A glycine, the one amino acid without a side chain, sits in a loop at the site this nanobody faces. The target is a transcription regulator AsnC/Lrp ligand binding domain-containing protein. All structures here are models, and the binding changes estimated from them have not been tested experimentally.

Target sequence: MVRAVVLVMLEQQTFEDATKINKIPGVTDGYLVFGHYDYVAFLDVPGLEKVGQIADRIQKLGFVRYVETLIER

Starting nanobody: EVQLVESGGGLVQAGGSLRLSCAASGFPFSLYKMGWYRQAPGKQRVVVASITPDGETWYPDSVKGRFTISRDNAKNTVYLQMNSLKPEDTAVYYCAKKSQDPYGKNHWGQGTQVTVSS

Structure prediction before any mutation:
Amino acid sequence: MVRAVVLVMLEQQTFEDATKINKIPGVTDGYLVFGHYDYVAFLDVPGLEKVGQIADRIQKLGFVRYVETLIER
Amino acid sequence: EVQLVESGGGLVQAGGSLRLSCAASGFPFSLYKMGWYRQAPGKQRVVVASITPDGETWYPDSVKGRFTISRDNAKNTVYLQMNSLKPEDTAVYYCAKKSQDPYGKNHWGQGTQVTVSS
């Protein structure tokens, strides 16, 4: 299993929609945060290919501006 | 130079419909997420529809089922079909080329006024 964090920037006034990210299979948890990013999603998945697939799926969400992926060393 | 030119705004009675168009130039249109935003006086500019390069759409609950975004990559044009309009939809509507960079900003058109009476 590979653990990763996806850092998410959201569109204005879309913070209520961010909980939809947690419904994506492989996302184990997620939180709204203060800072440069707005939401943090935690992933626990079989491999790096799946991390990339989930990050791409999050990026395609219409209330998402940008994602950055951090993979556990 | 990125240019976005909105058209199709106007005055309409509640329950009516309008179709907005946004002509885009100066960038590889088919590669970018596009959006429609609106700004009422004294309010923040907020997203009301977005569309990915491959055509996936999203809407906030306030307009879902009433608004439809579409794109024609051959014509470099994005559209917003607005049905069942309500007075609270009154705003300036902006077309946007959405930034794909955390440090970048959206590019905006000049806006088109939509006024829903009664």

Numbering is sequential along each chain, with no antibody scheme. The glycine is target G62, and binder W58 initially rests against it and F63. Binder K33 hydrogen-bonds to the nearby target backbone, while binder D54 and K98 form salt bridges with target K60 and E11, respectively.

## Step 1: E56Y

What does E56Y, an aromatic ring for an acid in CDR2, do?

Computed binding goes down. Binder E56 only grazes target K60, and the tyrosine variant cannot be placed reliably, so the contacts leave the drop unexplained.

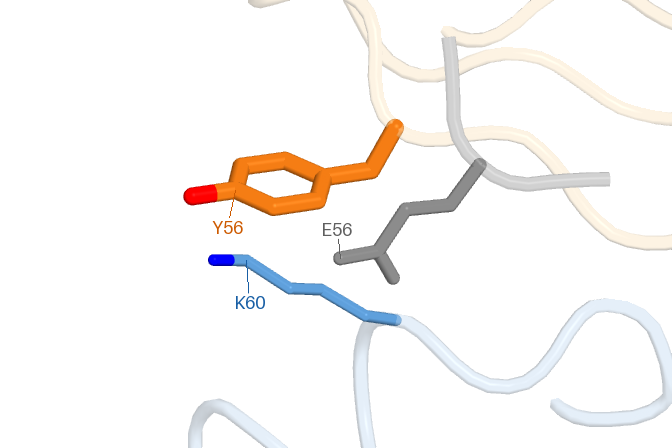
E56Y beside target K60, with the old side chain gray, the new one orange and target residues blue. Here and below, any dashes link polar atoms that lie close in one sampled model; a bond that most other predictions lack is treated as absent in the text.

## Step 2: T52R

How does the starting design respond to T52R in CDR2?

Computed binding falls steeply. Binder T52 lightly touches target K60, whereas arginine leaves no dependable model of the complex. A long, positive side chain may be crowded or repelled beside that lysine.

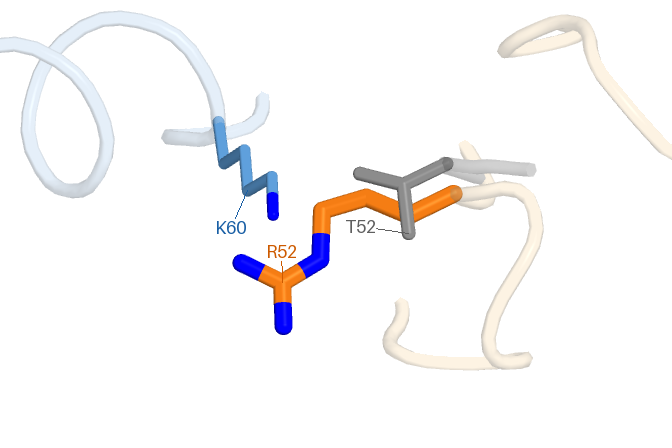
T52R with target K60.

## Step 3: S50I

What follows when S50I enlarges a small CDR2 residue?

The mutation lowers computed binding. Binder S50 just reaches target G62, and with isoleucine the binding arrangement is uncertain. There may be too little room for a branched side chain against this loop.

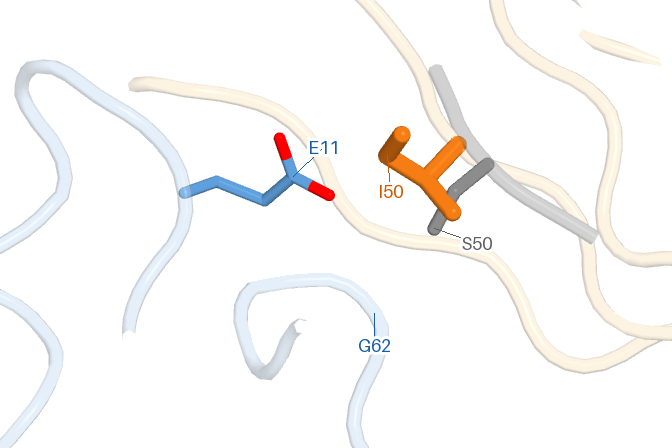
S50I with target E11 and G62.

## Step 4: W58R

W58R trades a CDR2 ring system for a positive charge; what happens?

Computed binding drops a long way. Binder W58 lies against target G62 and F63, and the arginine variant has no trustworthy placement. A broad, flat ring probably suits the exposed glycine backbone and neighboring phenylalanine better.

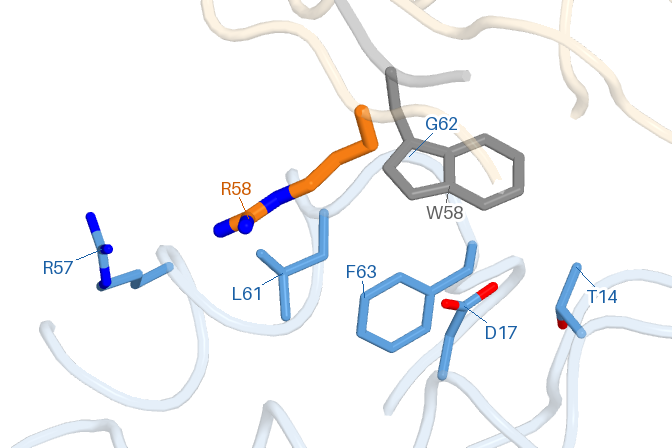
W58R among target residues including G62 and F63.

## Step 5: E56D

Does shortening the CDR2 acid through E56D matter?

Computed binding holds steady, so the starting design remains the best design so far. Aspartate loses the faint contact with target K60, suggesting that it contributes little. The earlier tyrosine penalty therefore probably comes from the ring or the lost charge.

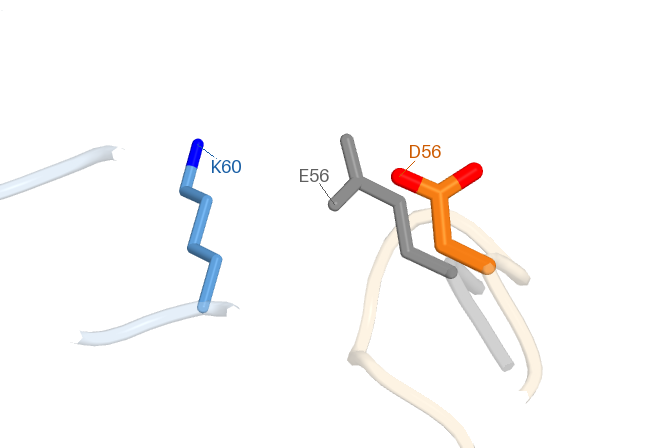
E56D beside target K60.

## Step 6: Q100Y

What is the effect of Q100Y in CDR3?

There is little change in computed binding, and the mutation is not kept. Glutamine brushes target Y66, while tyrosine leans on target Q59. A new contact need not bring a net gain.

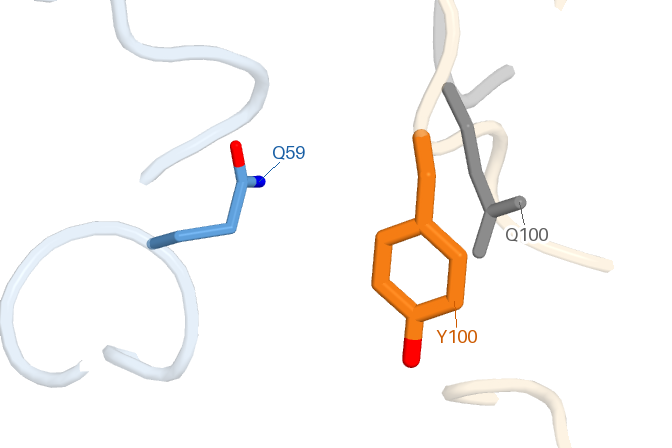
Q100Y with target Q59.

## Step 7: W58Q

How does a neutral amide fare in CDR2, with W58Q?

Computed binding goes down sharply. No reliable arrangement replaces the tryptophan's packing against target G62 and F63. Since both glutamine and arginine fare badly, the missing ring is a likelier cause than charge.

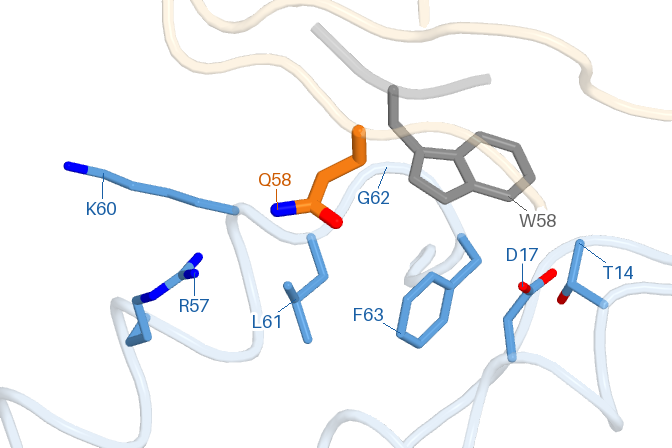
W58Q among target residues including L61, G62 and F63.

## Step 8: K33R

What comes of K33R, which swaps one positive residue for another in CDR1?

Computed binding goes up, and this becomes the best design so far. Lysine hydrogen-bonds to the backbone of target Q59, L61 and V64; arginine reaches that of Q59, V64 and R65. Binder S50 also settles against target G62. Arginine's wider spread of hydrogen-bond donors may better match these backbone carbonyls.

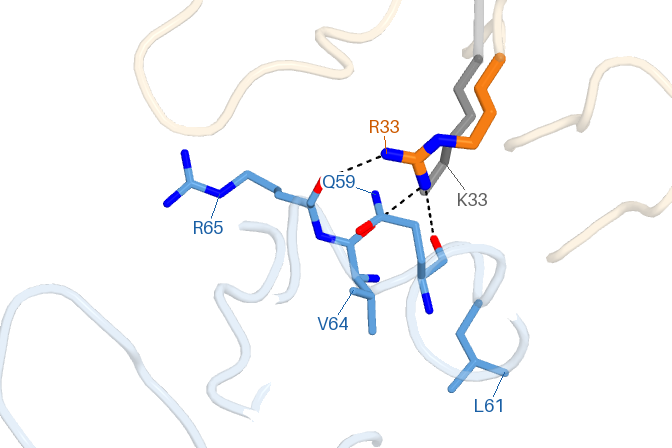
K33R with target Q59, L61, V64 and R65.

## Step 9: P102L

With K33R in place, what does P102L in CDR3 do?

It leaves computed binding about level, and proline stays. Both side chains rest on target Y66, so the larger hydrophobic group finds no new partner.

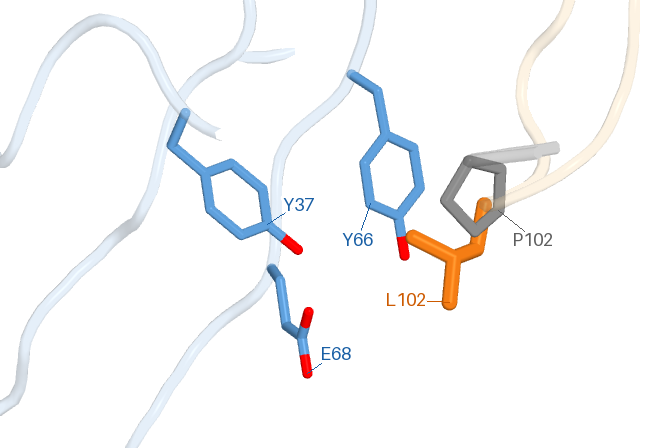
P102L with target Y37, Y66 and E68.

## Step 10: T52N

What happens when T52N puts a short amide in CDR2?

Computed binding rises, and T52N is carried forward with K33R. Threonine's glancing contact with target K60 becomes a hydrogen bond to its backbone, although binder R33 loses its bond to target R65. A compact polar group seems to fit where arginine does not.

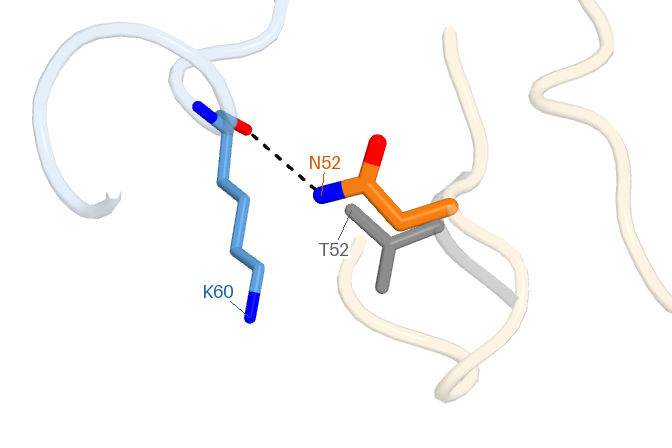
T52N beside target K60.

## Step 11: K98G

What results from removing a CDR3 side chain through K98G?

Computed binding declines. Binder K98 forms a salt bridge with target E11 and a hydrogen bond to the G62 backbone; glycine keeps neither. Binder S50 also loses its packing against G62, so the lysine may help seat its neighbors.

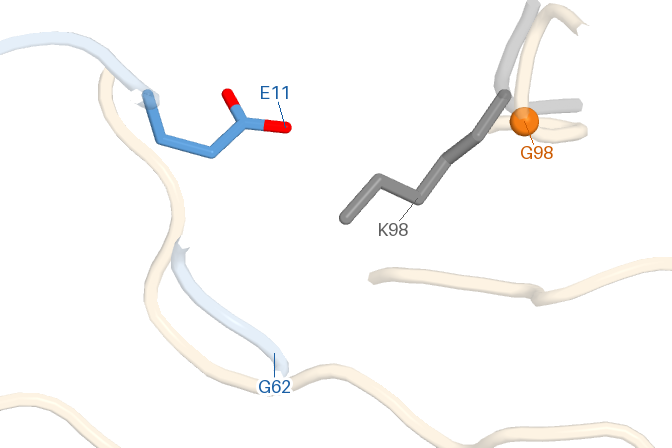
K98G with target E11 and G62.

## Step 12: S50L

How does the best design so far take S50L in CDR2?

A large fall in computed binding follows. Serine now sits against target G62, and the leucine variant cannot be positioned with confidence. Together with the isoleucine result, this suggests a space too tight for bulky hydrophobic groups.

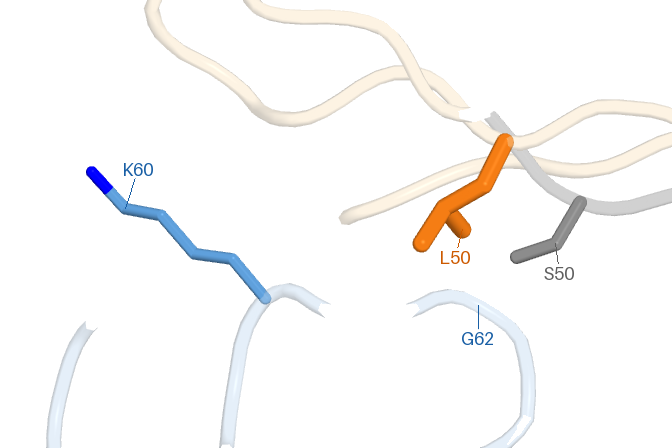
S50L with target K60 and G62.

## Step 13: W58Q

What does W58Q do now that the binder carries K33R+T52N?

Again, computed binding goes far down. The CDR2 tryptophan still covers target G62 and F63, and without it the modeled complex is uncertain. The retained mutations apparently cannot compensate for that packing.

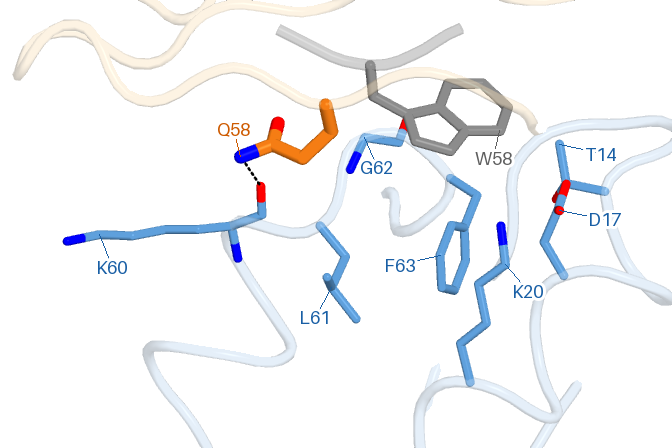
W58Q among target residues including D17, G62 and F63.

## Step 14: S99D

Does adding a negative charge to CDR3 with S99D make a difference?

Computed binding is essentially unchanged, and serine is retained. Either residue only skims target R65, with no salt bridge despite aspartate's opposite charge. Binder W58 gains packing against target D17, and binder P102 against target M9, without evident benefit.

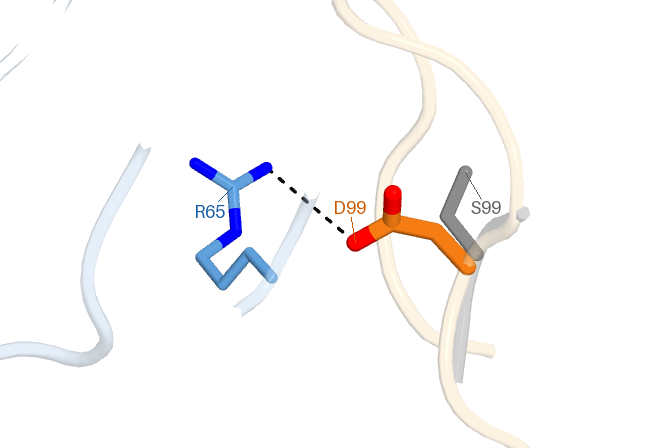
S99D beside target R65.

## Step 15: P102Q

P102Q places a polar side chain in CDR3; what is the result?

Computed binding climbs, and P102Q joins the best design so far. Where proline contacts only target Y66, glutamine packs against M9 and Y66 and hydrogen-bonds to target H36 and Y37. Since leucine brings no gain here, the amide tip probably makes the difference.

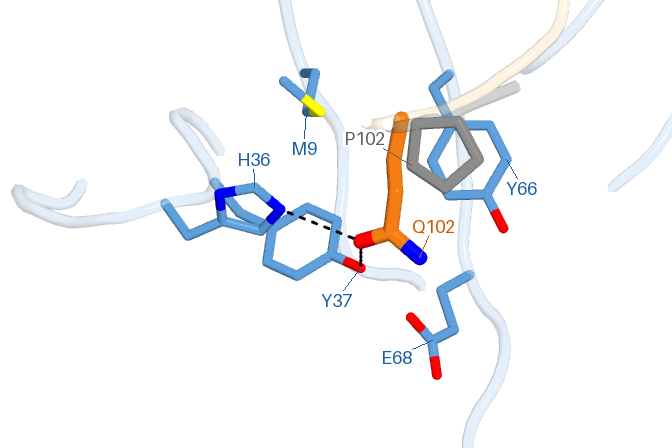
P102Q with target M9, H36, Y37, Y66 and E68.

## Step 16: R33L

What happens when R33L makes this CDR1 position hydrophobic?

Computed binding plunges. Arginine's hydrogen bonds to the backbone of target Q59, L61 and V64 give way to a faint touch on K60, as leucine's side chain has no donors. Binder S50, N52 and Y103 also lose contacts with target G62, K60 and H36, respectively, suggesting that arginine anchors the wider interface.

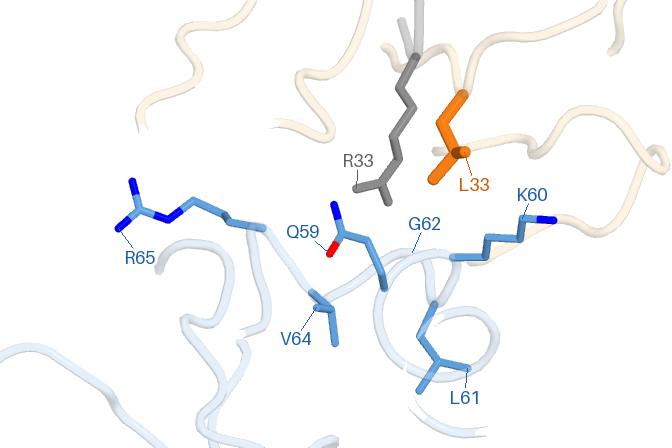
R33L among target residues including Q59, K60, L61 and V64.

## Step 17: S99Q

What does lengthening a CDR3 side chain with S99Q do?

Computed binding stays about the same, so the mutation is left out. Serine's marginal contact with target R65 disappears. Binder R33 gains a hydrogen bond to the target K60 backbone, while binder K98 loses its bond to target G62, and binder Q102 and Y103 lose their hold on target H36. These shifts do not readily explain the level result.

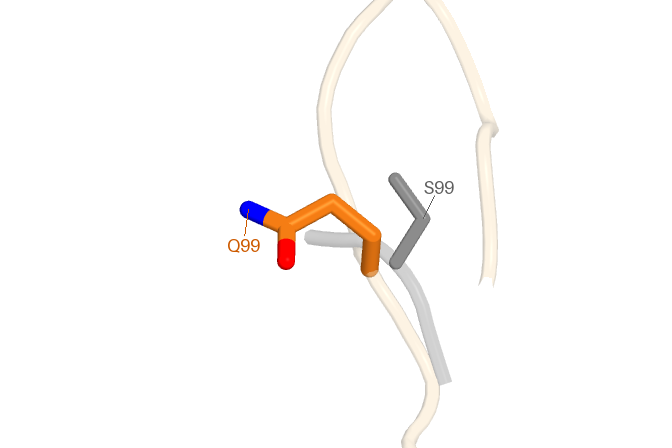
S99Q, with no target residue near enough to draw.

## What this target wants

The best design overall is K33R+T52N+P102Q. Its computed binding is far above that of the start, and its interface is predicted with moderate confidence.

Final nanobody: EVQLVESGGGLVQAGGSLRLSCAASGFPFSLYRMGWYRQAPGKQRVVVASINPDGETWYPDSVKGRFTISRDNAKNTVYLQMNSLKPEDTAVYYCAKKSQDQYGKNHWGQGTQVTVSS

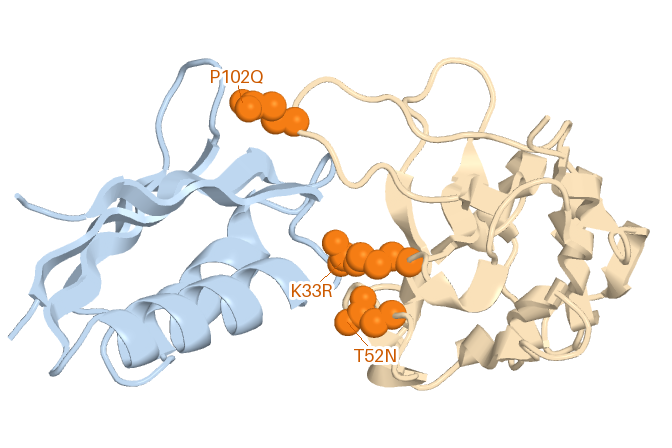
The final complex, with the target pale blue, the binder pale orange and the side chains of K33R+T52N+P102Q as orange spheres.

The predictions favor hydrogen bonds to the target backbone from Q59 to V64, supplied by arginine at binder position 33, asparagine at 52 and lysine at 98, which also pairs with target E11. Against target G62 they favor a small serine at binder position 50 and tryptophan at 58, which covers F63 too. At binder position 102, glutamine combines packing with polar contacts. Binder framework residues Y37 and V47 meet target E11, and Q44 and V46 meet target Q13, though no step tests them.

The models disfavor bulky hydrophobic residues at binder position 50, arginine at 52, tyrosine at 56, and loss of the ring at 58 or the positive donors at 33 and 98. The mutations tried at 99 and 100 make little predicted difference.